User: The target is a DUF4783 domain-containing protein.

Target sequence: MVRSLFLLIISLSSLYSPNAYQADIIDDLSSYFRSGNAKEVAKNFASTIELIIVDEEDVYSKAQGEQILKDFFTKHPPVKASIFHKINTNPNYRFGVISLTTSKENFRVSVTMKKFNNNFQITELRIEAAKD

Starting nanobody sequence: QVQLQESGGGLVQPGGSLRLSCAASGFTFRHHIMSWVRQAPGEGREWVSSIMWNPEIKYYADSVKGRFTIARDNVKNTLYLLMDSLKSDDTAVYYCARNGWYPGEYDSWGQGTQVTVSS

Expert: Every structure and every effect on binding discussed here is a computed prediction, not a measurement.

User: The starting binder has no reliable pose, so its Tyr59 has no clear partner. Would Tyr59→Leu help or hurt the predicted interaction?

Expert: Hurt. This CDR2 variant can't be placed reliably either, so contacts offer no explanation. The start remains the parent sequence.

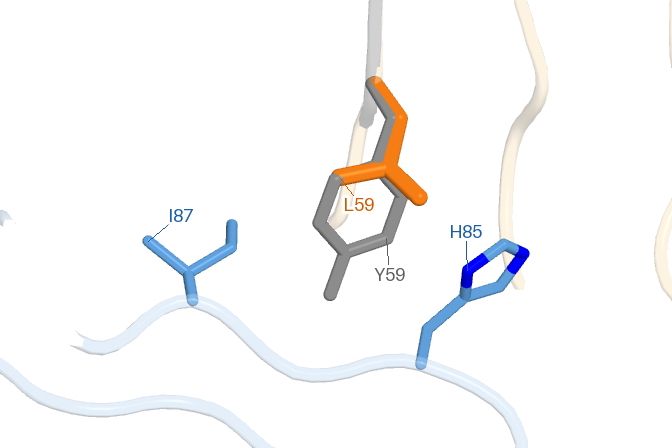
Tyr59→Leu, with the old side chain in gray, the new one in orange, and target His85 and Ile87 in blue. The close-ups each come from a single predicted structure, whose polar contacts are dashed; a bond that most other predictions lack is treated as absent in the text.

User: The binder's His31, in CDR1, also lacks a defined partner. Is the His31→Arg variant predicted to bind more strongly?

Expert: Yes, and it becomes the parent sequence. A credible pose emerges, with Arg31 lying against target Ile52 and Asp55 and forming salt bridges to Asp55 and Glu57. It also hydrogen-bonds to the Asp55 backbone, while its own backbone bonds to target Arg126. A long, positive side chain probably suits this acidic patch better than a mostly neutral histidine.

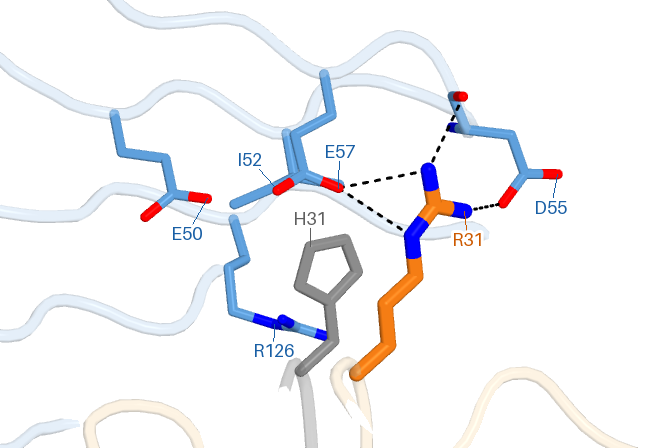
His31→Arg with target Glu50, Ile52, Asp55, Glu57 and Arg126.

User: The binder's Tyr59 now rests on target Ile87. Any predicted binding benefit from Tyr59→Thr?

Expert: None. It's a liability, and the pose becomes uncertain. Threonine may be too short to cover Ile87 as tyrosine does.

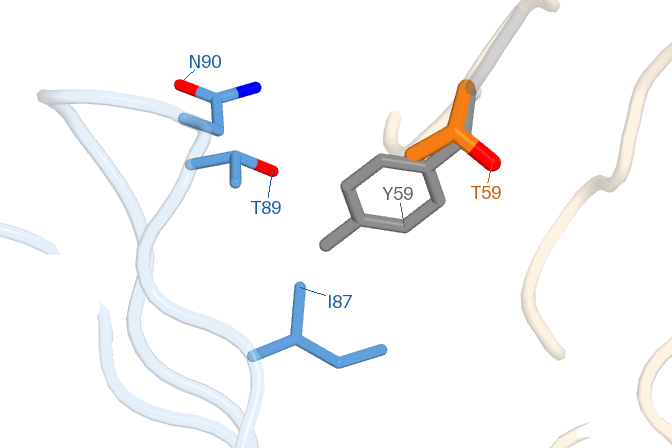
Tyr59→Thr with target Ile87, Thr89 and Asn90.

User: In CDR3, Tyr102 sits against target Phe84 and His85. Would Tyr102→Gln help or hurt?

Expert: It is predicted to hurt. No dependable pose remains, perhaps because glutamine cannot reproduce tyrosine's particular fit against those rings.

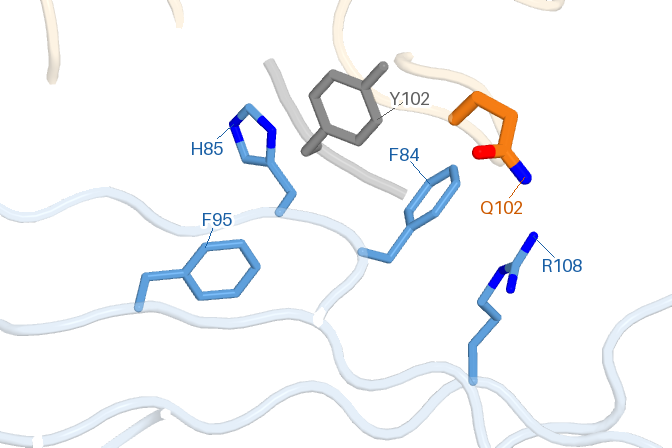
Tyr102→Gln with target Phe84, His85, Phe95 and Arg108.

User: Its neighbor Trp101 lies against target Arg108 and Glu128. Is the Trp101→Val variant a stronger binder?

Expert: No, it's predicted to be far weaker, with no settled placement. Small, branched valine probably cannot replace the broad indole surface along those long side chains.

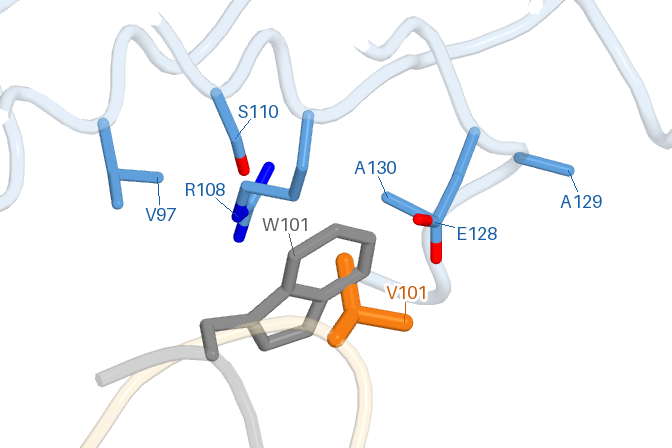
Trp101→Val with target Val97, Arg108, Ser110 and Glu128.

User: Trp53 in CDR2 touches target Phe95, Ser110 and Arg126, while the binder's Tyr102 meets target Phe84 and His85. Any benefit from Trp53→Phe + Tyr102→Arg?

Expert: None. The pair is a large predicted liability and leaves the pose unresolved. Lost aromatic packing may be responsible, but neither substitution can be blamed alone.

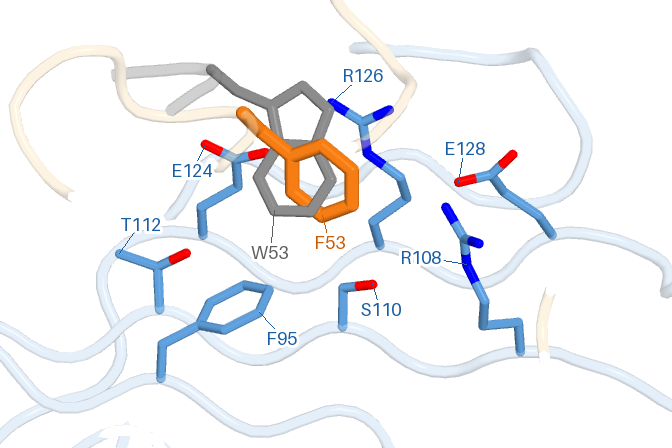
Trp53→Phe with target Phe95, Ser110, Glu124 and Arg126.

User: The binder's Trp53 still has those partners, and Ile57, also in CDR2, touches target Tyr93. Would Trp53→Arg + Ile57→Met help or hurt?

Expert: Help, by the prediction, so this candidate becomes the parent sequence. Arg53 rests against target Glu124 and forms a salt bridge with it, despite the nearby positive charge of target Arg126. Met57 reaches target Tyr93 and Thr112. The pose shifts, bringing binder Glu56 against target Tyr93, and binder Trp101 against target Ser110 and Arg126. Charge pairing and wider packing may both contribute, though the two substitutions' effects can't be separated.

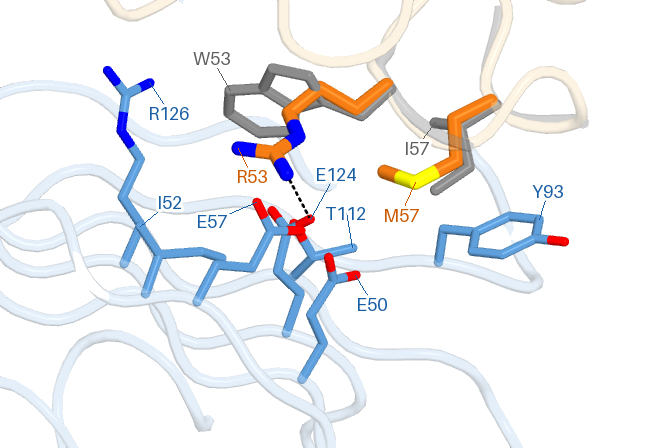
Trp53→Arg + Ile57→Met with target Tyr93, Thr112, Glu124 and Arg126.

User: Arg30 in CDR1 forms a salt bridge with target Glu57, while Tyr106 in CDR3 makes no consistent contact. Is the Arg30→Asn + Tyr106→Phe variant a stronger binder?

Expert: No, its computed binding is much weaker and its pose unreliable. Losing the salt bridge is a plausible cause, but the change at 106 could matter too.

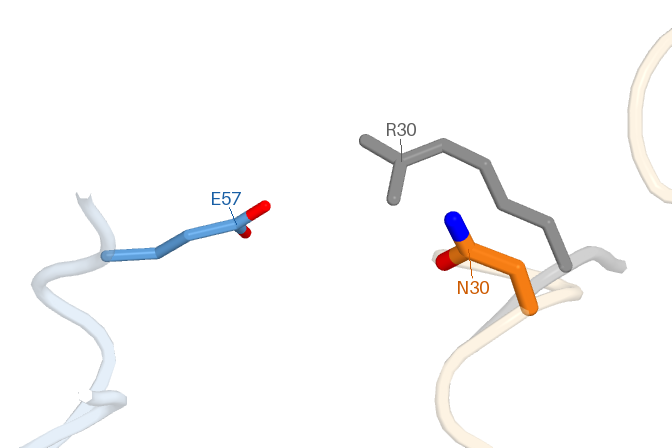
Arg30→Asn with target Glu57.

User: The binder's Arg53 pairs with target Glu124, close to target Arg126. Any benefit from Arg53→Tyr?

Expert: None. It's a predicted liability. Tyrosine settles against target Phe95 and Arg126, the Glu124 pairing goes, and the pose moves. Binder Trp101 loses target Ser110 and Arg126, and binder Glu105 loses its salt bridge to target Arg108. Binder Arg31 gains one to target Asp55 but approaches the like-charged Arg126. This suggests that Arg53 helps hold an orientation that suits CDR3.

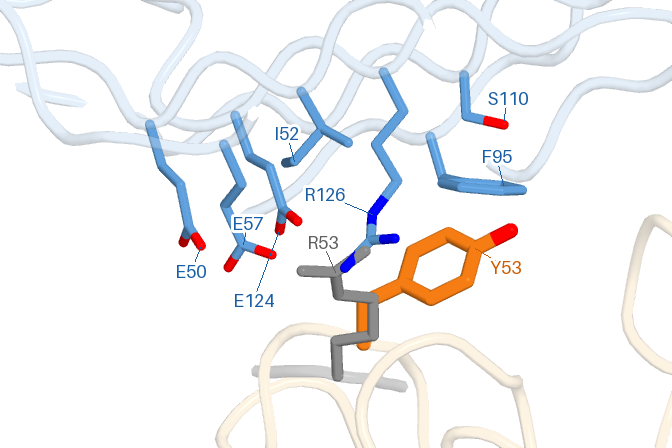
Arg53→Tyr with target Phe95, Glu124 and Arg126.

User: The binder's Tyr102 still contacts target Phe84 and His85. Would Tyr102→Phe help or hurt?

Expert: It hurts the modelled interaction badly, leaving no trustworthy pose. Only the hydroxyl is removed, so that group seems important, although the contacts don't show why.

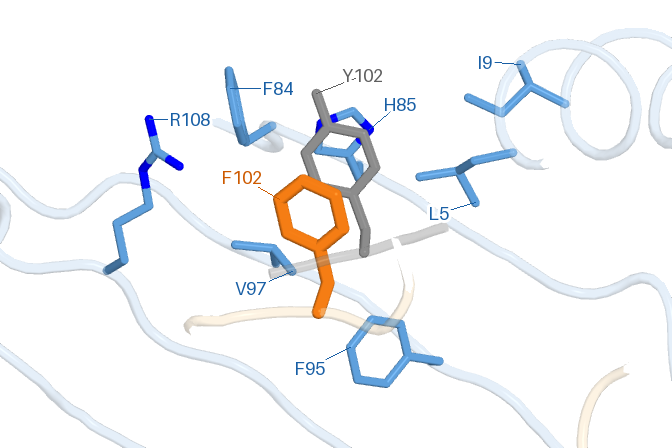
Tyr102→Phe with target Phe84, His85, Phe95 and Val97.

User: At that same contact with target Phe84 and His85, is the Tyr102→Leu variant a stronger binder?

Expert: No, it's expected to be far weaker, and its placement is uncertain. Hydrophobic bulk alone apparently cannot stand in for tyrosine.

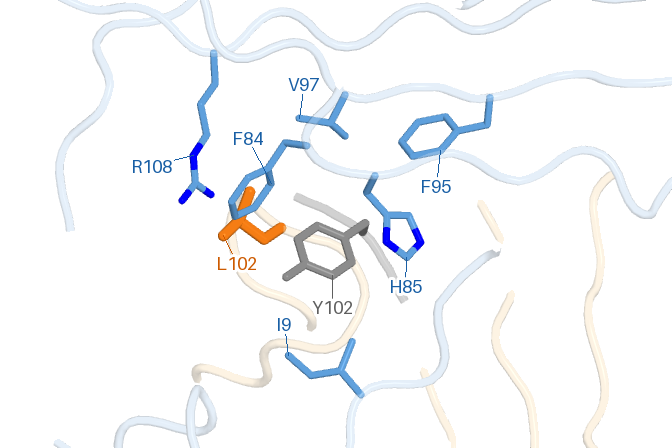
Tyr102→Leu with target Phe84, His85, Phe95 and Val97.

User: In the parent sequence, Arg31 forms a salt bridge with target Glu57. Any benefit from Arg31→Tyr?

Expert: None. It's a major predicted liability, with no clear pose. Tyrosine, like histidine, lacks arginine's dependable positive charge, which is probably what Glu57 favors.

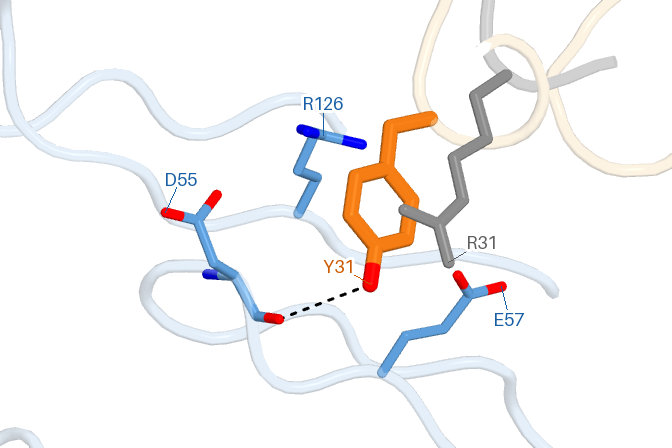
Arg31→Tyr with target Asp55, Glu57 and Arg126.

User: Glu105 in CDR3 pairs with target Arg108. Would Glu105→Thr help or hurt the predicted interaction?

Expert: Hurt, by a lot. The binder no longer has a well-defined position. Short, neutral threonine cannot form the salt bridge, which likely anchors this loop.

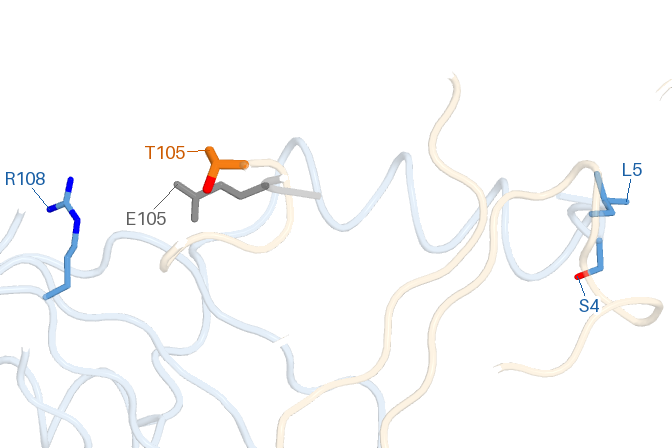
Glu105→Thr with target Ser4, Leu5 and Arg108.

User: The binder's Met57 spans target Tyr93 and Thr112. Is the Met57→Val variant a stronger binder?

Expert: No, it's far weaker in the prediction. Valine keeps Tyr93 but misses Thr112, as isoleucine does, suggesting that methionine's longer, flexible reach matters.

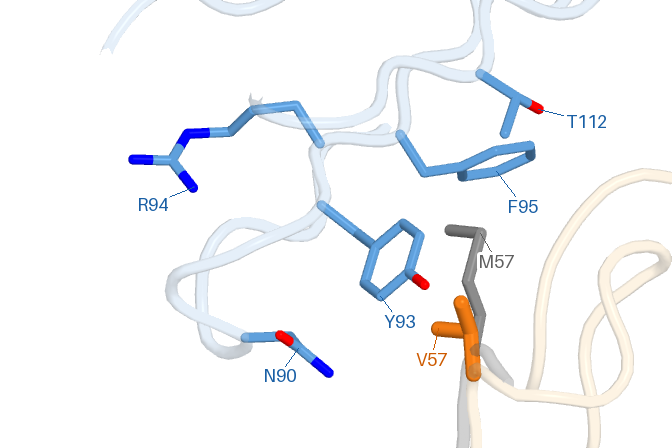
Met57→Val with target Tyr93, Phe95 and Thr112.

User: Asn54 in CDR2 only grazes target Tyr93. Any binding benefit from Asn54→Asp?

Expert: Yes, a predicted benefit, and this candidate is the new parent sequence. Asp54 forms a salt bridge with target Lys114. Binder Glu56 trades its packing and earlier hydrogen bond with target Tyr93 for a backbone hydrogen bond. The gain probably comes from adding a complementary charge with almost no change in size.

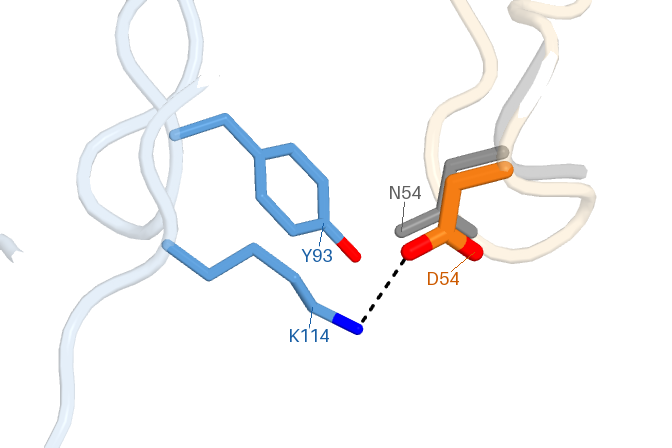
Asn54→Asp with target Tyr93 and Lys114.

User: Asp107 in CDR3 has no lasting contact with the target. Would Asp107→Leu help or hurt?

Expert: It is predicted to help, and it joins the parent sequence. Leucine makes no consistent contact either, so the interface doesn't explain the gain. An effect on loop shape is possible.

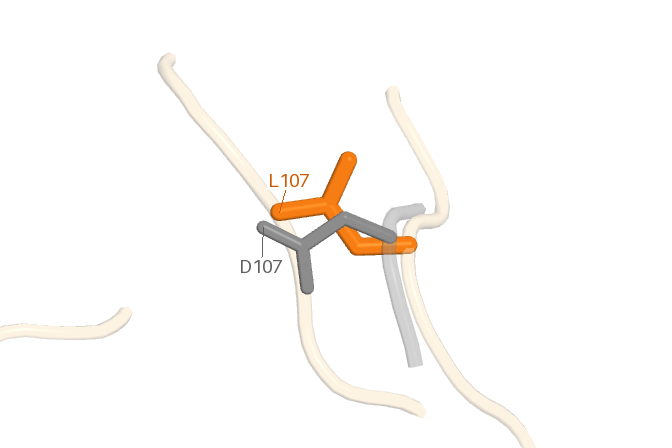
Asp107→Leu, with no target residue near enough to draw.

User: The binder's Tyr59 still leans on target Ile87. Is the Tyr59→Phe variant a stronger binder?

Expert: No, its predicted binding is weaker. Phenylalanine keeps Ile87 and adds target Asn90, so the contacts don't account for the drop. Since leucine and threonine also fare worse, tyrosine's ring and hydroxyl may both matter.

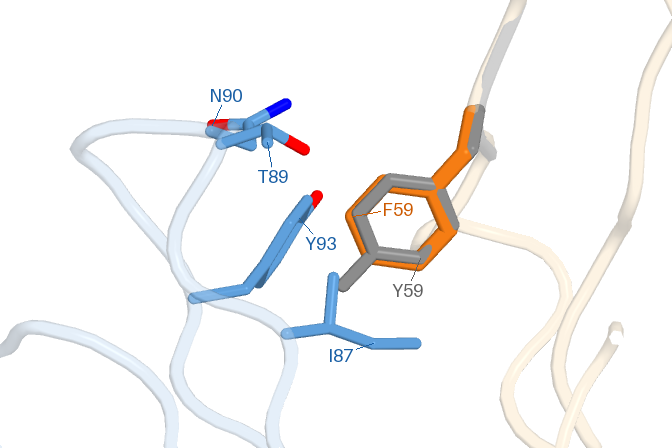
Tyr59→Phe with target Ile87, Thr89, Asn90 and Tyr93.

User: Which candidate ranks highest overall?

Expert: The one carrying His31→Arg + Trp53→Arg + Asn54→Asp + Ile57→Met + Asp107→Leu. It ranks far above the start, and its interface is predicted with confidence.

Its sequence: QVQLQESGGGLVQPGGSLRLSCAASGFTFRRHIMSWVRQAPGEGREWVSSIMRDPEMKYYADSVKGRFTIARDNVKNTLYLLMDSLKSDDTAVYYCARNGWYPGEYLSWGQGTQVTVSS

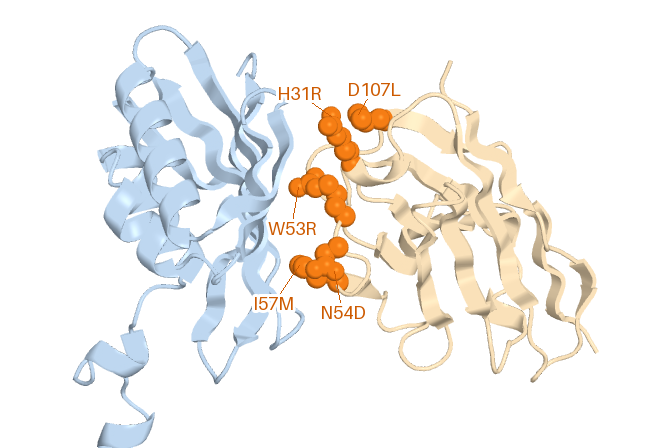
The whole complex, with the target in pale blue, the binder in pale orange, and side chains that differ from the start as orange spheres.

User: What does this target want from a binder?

Expert: The predictions favor complementary charges around a packed patch on the target's strands. Binder Arg30 and Arg31 pair with target Glu57, and binder Arg53 with target Glu124. Among the binder's acidic residues, Asp54 and Glu56 meet target Lys114, and Glu105 meets target Arg108.

For packing, they favor a broad tryptophan at binder position 101, across target Val97, Arg108, Val109, Ser110, Arg126 and Glu128, and a long methionine at 57, across target Tyr93, Thr112 and Lys114. Tyrosine is preferred at 102, against target Phe84 and His85, and at 59, against target Ile87. Binder Met52 and Pro103 touch target Phe95 and Ile87 respectively, though no candidate varies them. Leucine is favored over aspartate at 107 for no evident reason.

The predictions argue against removing the paired charges, shrinking the binder's Trp101 or Met57, or replacing either contacting tyrosine, even with phenylalanine.